Student: An arginine juts from a helix of the target, an Hpt domain-containing protein, toward a nanobody's CDR3 loop. What surrounds it?

The target sequence is MPEEALFDPQIIHTLAANLGNKALAYRFLSDYLDLLPRRKSRIIDALGDRDPEVAMDAILSLKITSAMVGAQDAENRCRILQSLVTQGNLGTAALEATALGNSIDALAADAQQILTFHDLLSPGGG

The starting nanobody is QVQLQESGGGLVQAGGSLRLSCAASGSLFGVLLMGWYRQAPGKQREFVAISLGGSLYYAGSVKGRFTISRDNAKNTVYLQMNSLEPEDTAVYYCNVETGNGDYWGQGTQVTVSA

Tutor: That is target R42, in a basic patch with R38 and R39. Elsewhere on the helices, L19, L24, F28, I64 and M68 offer hydrophobic surface. Numbering is sequential along each chain, not by an antibody scheme. Structures and changes in binding are all computed here, not measured.

Student: What does E97Y do in the binder's CDR3?

Tutor: It ranks far worse than the starting design. Binder E97 forms a salt bridge with target R39 and a hydrogen bond with target S61. The variant cannot be placed reliably, so its contacts are unknown, but a neutral ring probably suits this basic patch poorly.

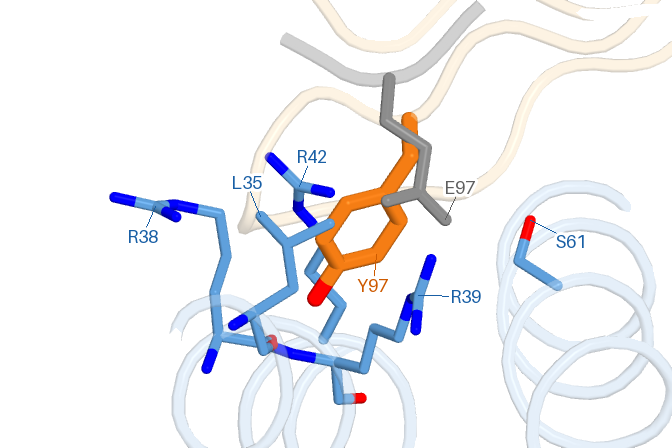
E97Y on the earlier pose, with the old side chain gray, the new one orange, and target residues including R39, R42 and S61 blue. Dashes in these pictures mark polar contacts in a single prediction; a bond that most other predictions lack is treated as absent in the text.

Student: And D102Y, in the same loop?

Tutor: The predicted effect is strongly negative. Binder D102 pairs with target R42, hydrogen-bonds to S61 and rests against A58. Tyrosine yields no trustworthy pose; lost charge or added bulk could be responsible.

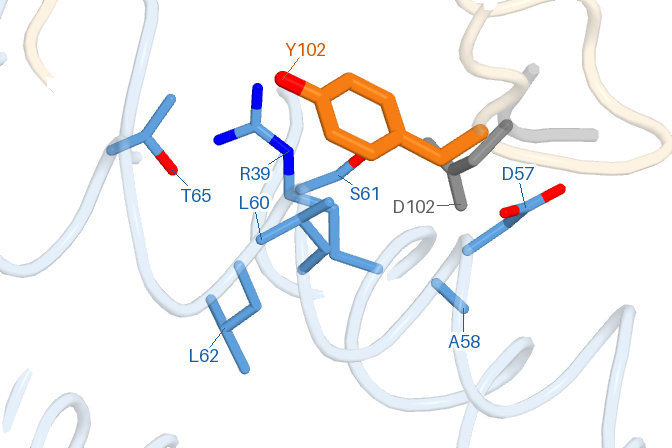
D102Y on the earlier pose, near target D57, A58 and S61.

Student: How does E97L fare?

Tutor: It underperforms badly in silico, with no dependable model of the complex. Leucine is close to glutamate in size but cannot bond with target R39 or S61, which suggests that polarity matters here.

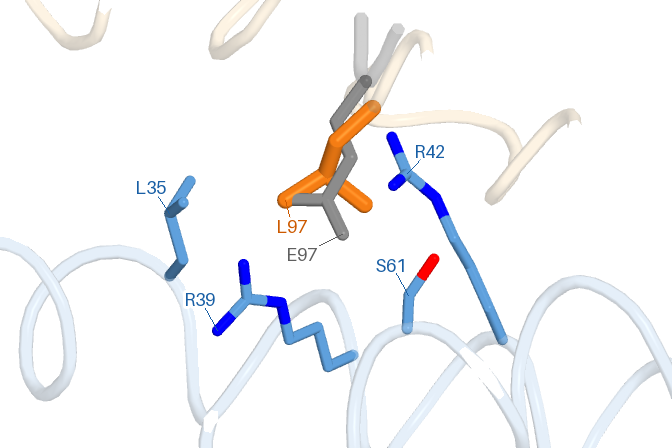
E97L on the earlier pose, near target R39, R42 and S61.

Student: What about L33I, in CDR1?

Tutor: It ranks worse. Binder L33 only grazes target L35 and R39, whereas isoleucine settles against L35. That closer contact does not explain the decline.

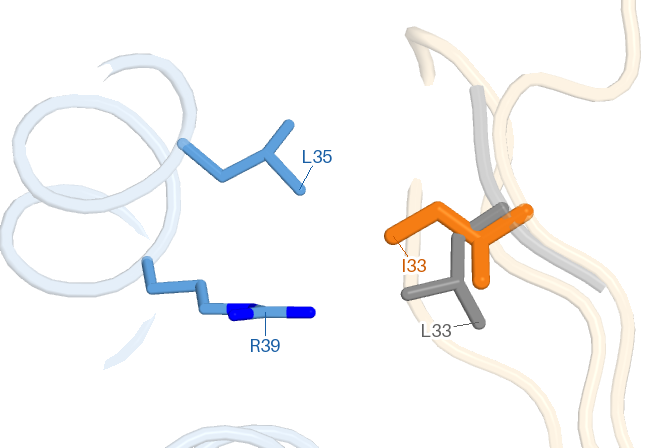
L33I beside target L35 and R39.

Student: What happens with Y57V, in CDR2?

Tutor: This swap ranks far worse. Binder Y57 lies against target L19, L24 and F28 and hydrogen-bonds to D31. The variant's placement is uncertain, but valine is probably too short to cover that surface, and it has no hydroxyl.

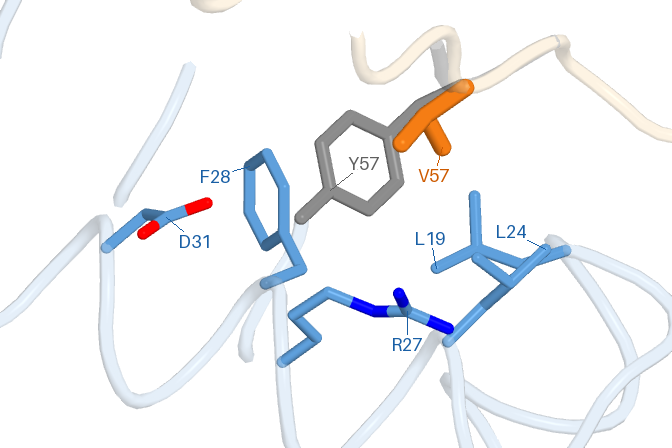
Y57V on the earlier pose, near target L19, L24, F28 and D31.

Student: And L52I, also in CDR2?

Tutor: It outperforms the start in silico and becomes the current lead. Leucine touches target D31 and L35, while isoleucine touches D31 and F28. Binder Y57 also gains contact with target R27, and binder D102 loses its hydrogen bond to S61. Branching nearer the backbone may fit better against the F28 ring.

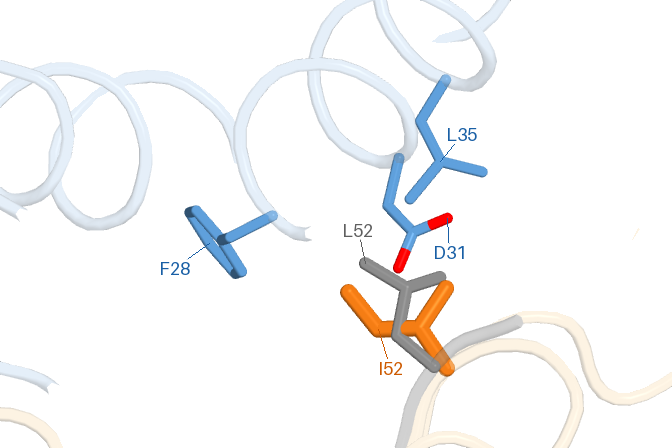
L52I beside target F28, D31 and L35.

Student: With I52 carried forward, what does L56A do?

Tutor: The predicted effect is large and negative. This CDR2 leucine merely brushes target L24, and alanine makes no lasting contact. Elsewhere, target R42 loses its salt bridge to binder D102 and its hydrogen bond to the G101 backbone, gaining one to the N100 backbone. Binder S55 also leaves target R27. The leucine may therefore support the interface indirectly.

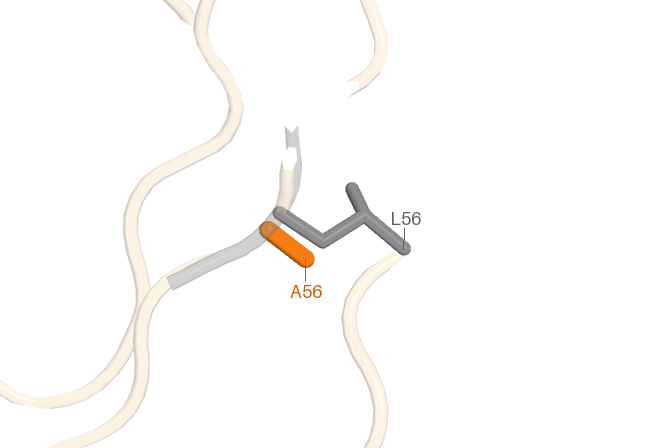
L56A, with no target residue close enough to draw.

Student: How does Y57F compare?

Tutor: It ranks far worse than the current lead and gives no reliable pose. Phenylalanine keeps the ring that meets target L19, L24, R27 and F28, so the missing hydroxyl, which bonds to D31, is the likely cause.

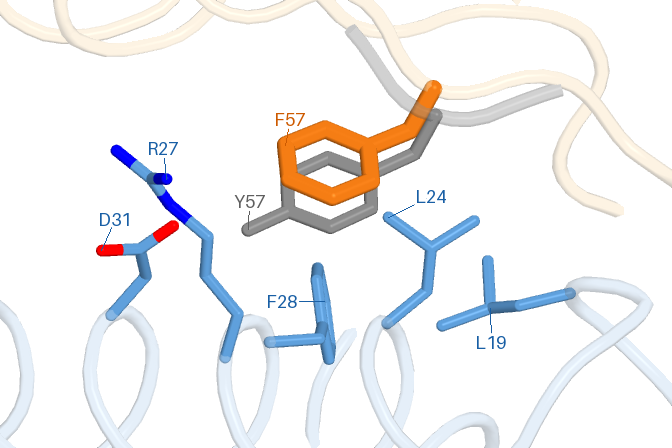
Y57F on the earlier pose, near target R27, F28 and D31.

Student: What about Y57R?

Tutor: Arginine underperforms heavily in silico, and its contacts are unresolved. It could in principle pair with target D31, but a flexible cation probably sits poorly on hydrophobic surface beside target R27.

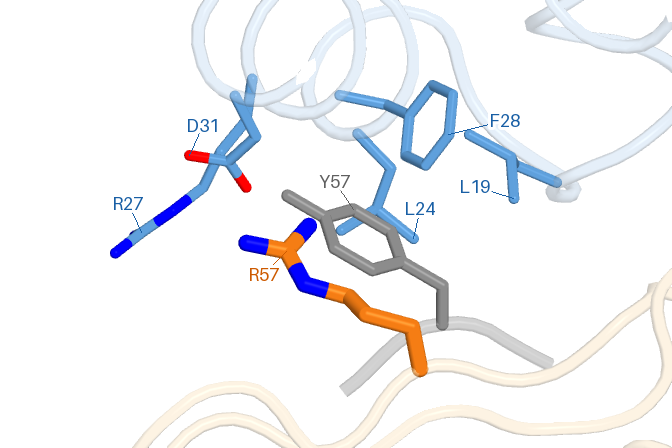
Y57R on the earlier pose, near target L24, R27 and D31.

Student: And Y57V, now alongside I52?

Tutor: Again it ranks far worse, without a credible pose. Binder I52 apparently cannot make up for the lost ring and the bond to target D31.

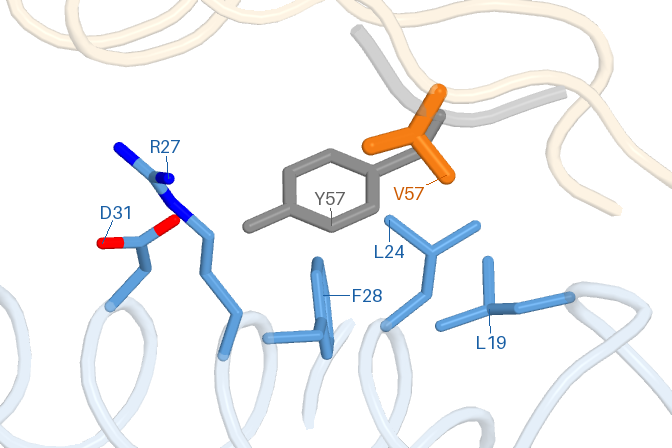
Y57V on the earlier pose, near target L19, F28 and D31.

Student: What comes of D102T in CDR3?

Tutor: Its predicted effect is sharply negative. In the current lead, the aspartate sits against target D57, A58 and S61 and pairs with R42. Threonine's contacts are uncertain, but its similar size points to lost charge more than crowding.

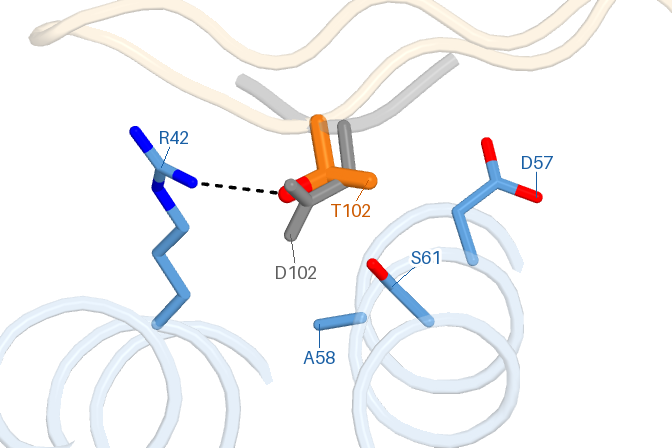
D102T beside target R42, D57, A58 and S61.

Student: How about E97D?

Tutor: It ranks about level, so the current lead keeps E97. The shorter acid still pairs with target R39. Binder D102 gains bonds to target R39 and S61, and the binder's G99 backbone gains one to R38, while its T98 and G101 backbones release R42. These shifts may offset each other.

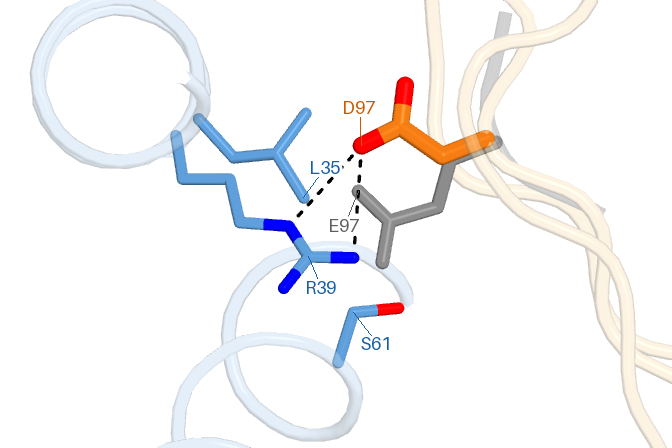
E97D beside target L35, R39 and S61.

Student: And G101D, further along CDR3?

Tutor: The predicted effect is neutral, and the swap is not kept. Glycine's backbone hydrogen-bonds to target R42, which the aspartate only skims. Binder E97 gains a salt bridge to R42, and binder D102 a hydrogen bond to S61, perhaps compensating.

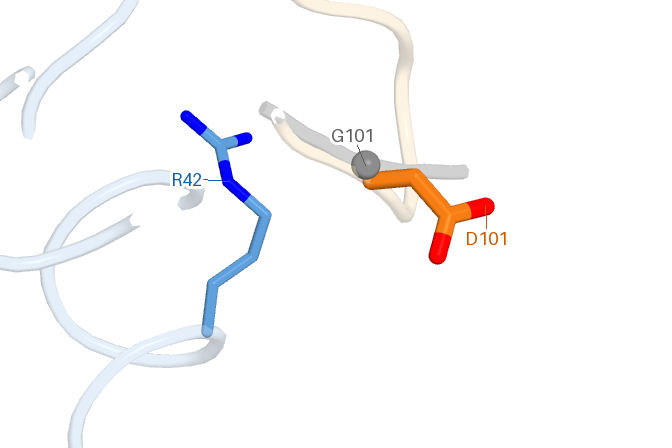
G101D beside target R42.

Student: What does the trial of D102F show?

Tutor: It ranks far worse, with no convincing placement. Phenylalanine cannot form the salt bridge to target R42, a shortcoming it shares with tyrosine and threonine.

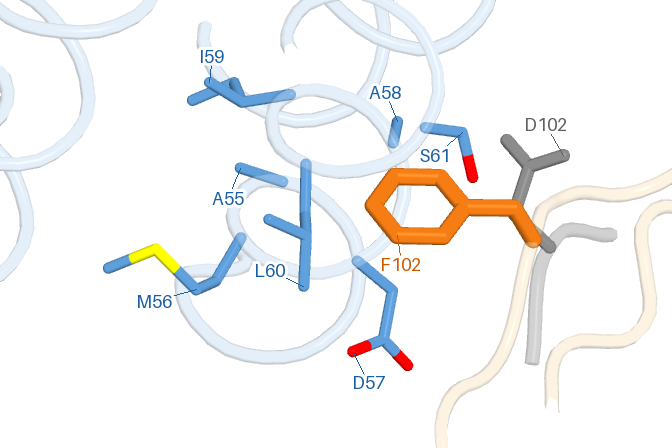
D102F on the earlier pose, near target D57, A58 and S61.

Student: How does Y57H do?

Tutor: Histidine underperforms by a wide margin in silico, and the pose is unsettled. Though aromatic and polar, it is shorter than tyrosine and may be unable to cover the target's hydrophobic patch while reaching D31.

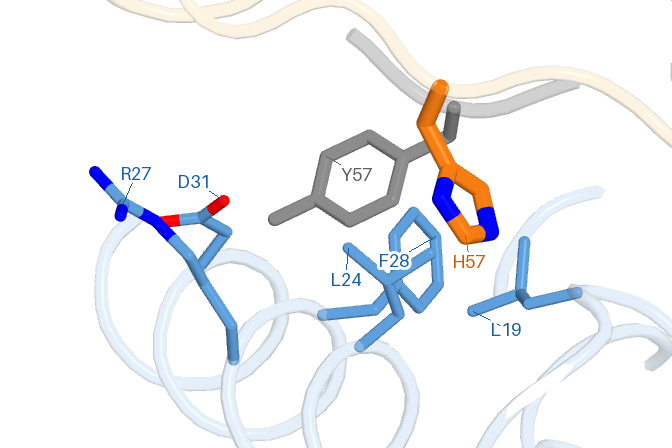
Y57H on the earlier pose, near target L19, F28 and D31.

Student: What about G99T, in CDR3?

Tutor: It ranks better, so the current lead now carries L52I+G99T. Threonine keeps glycine's backbone hydrogen bond to target R42, while binder S55 loses its packing and hydrogen bond with target R27. The contacts do not explain the gain, though threonine might restrain a flexible loop.

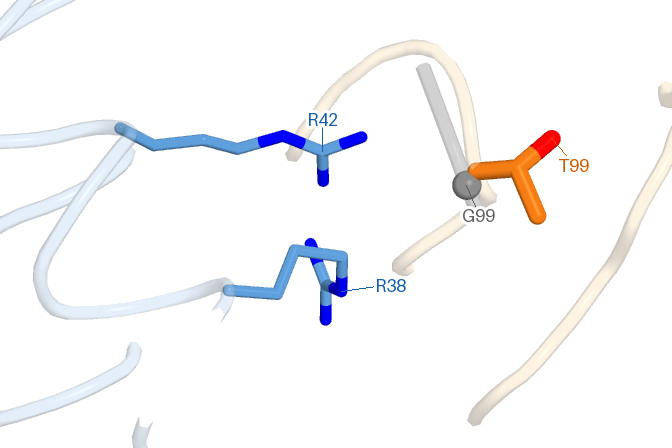
G99T beside target R38 and R42.

Student: And F29S, in CDR1?

Tutor: The ranking is essentially unchanged, and F29 stays. Neither side chain engages the target consistently, which probably explains the tolerance.

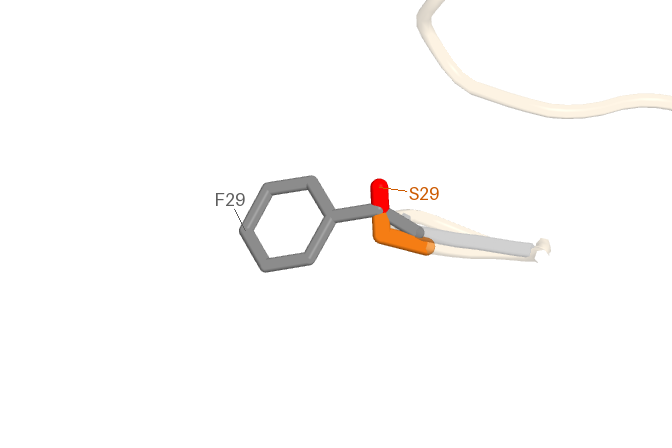
F29S, with no target residue close enough to draw.

Student: What does Y57V do on top of L52I+G99T?

Tutor: Once more the predicted effect is strongly negative, with no reliable pose. Tyrosine still meets target L19, L24, R27 and F28 and bonds to D31, and the altered CDR3 does not appear to make that dispensable.

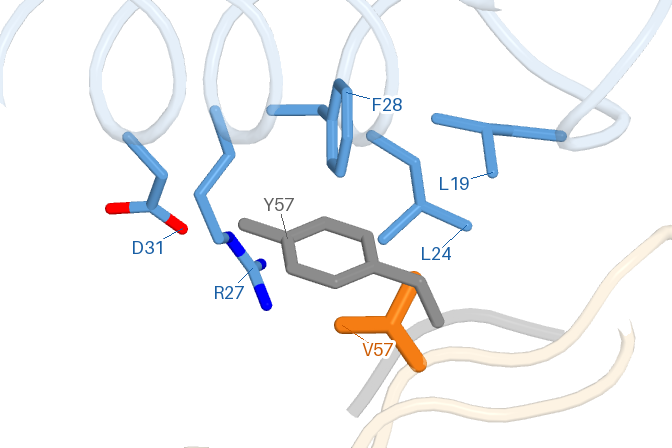
Y57V on the earlier pose, near target L24, R27, F28 and D31.

Student: Which design is best overall?

Tutor: L52I+G99T, which ranks far better than the start and has a confidently predicted interface.

Its sequence is QVQLQESGGGLVQAGGSLRLSCAASGSLFGVLLMGWYRQAPGKQREFVAISIGGSLYYAGSVKGRFTISRDNAKNTVYLQMNSLEPEDTAVYYCNVETTNGDYWGQGTQVTVSA

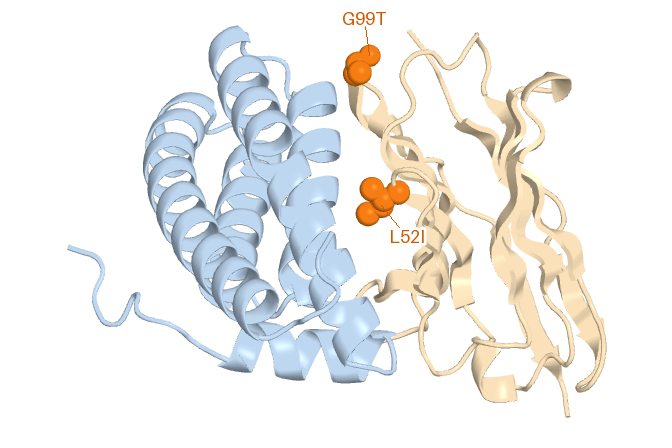
The whole final complex, target pale blue and binder pale orange, with the changed side chains I52 and T99 as orange spheres.

Student: So what does this target want from a binder?

Tutor: In CDR2, the predictions favor tyrosine at 57, with its ring on target L19, L24, R27 and F28 and its hydroxyl toward D31. They prefer isoleucine to leucine at 52, against target F28, D31 and L35.

In CDR3, they favor acids facing the arginines: glutamate or aspartate at 97 for target R39, and aspartate at 102 for R42. The backbone of binder 98, 99 and 101 also holds R42, with threonine preferred to glycine at 99.

The framework contributes too, though no trial tests it. Binder Y37, R45 and W104 cover target I64, binder W104 also bonds to target D57 and S61, and binder F47 meets target L19 and M68.

The predictions argue against replacing Y57, even with phenylalanine, and against uncharged side chains at 97 or 102. They also favor keeping binder L33 and L56, despite how little these touch the target.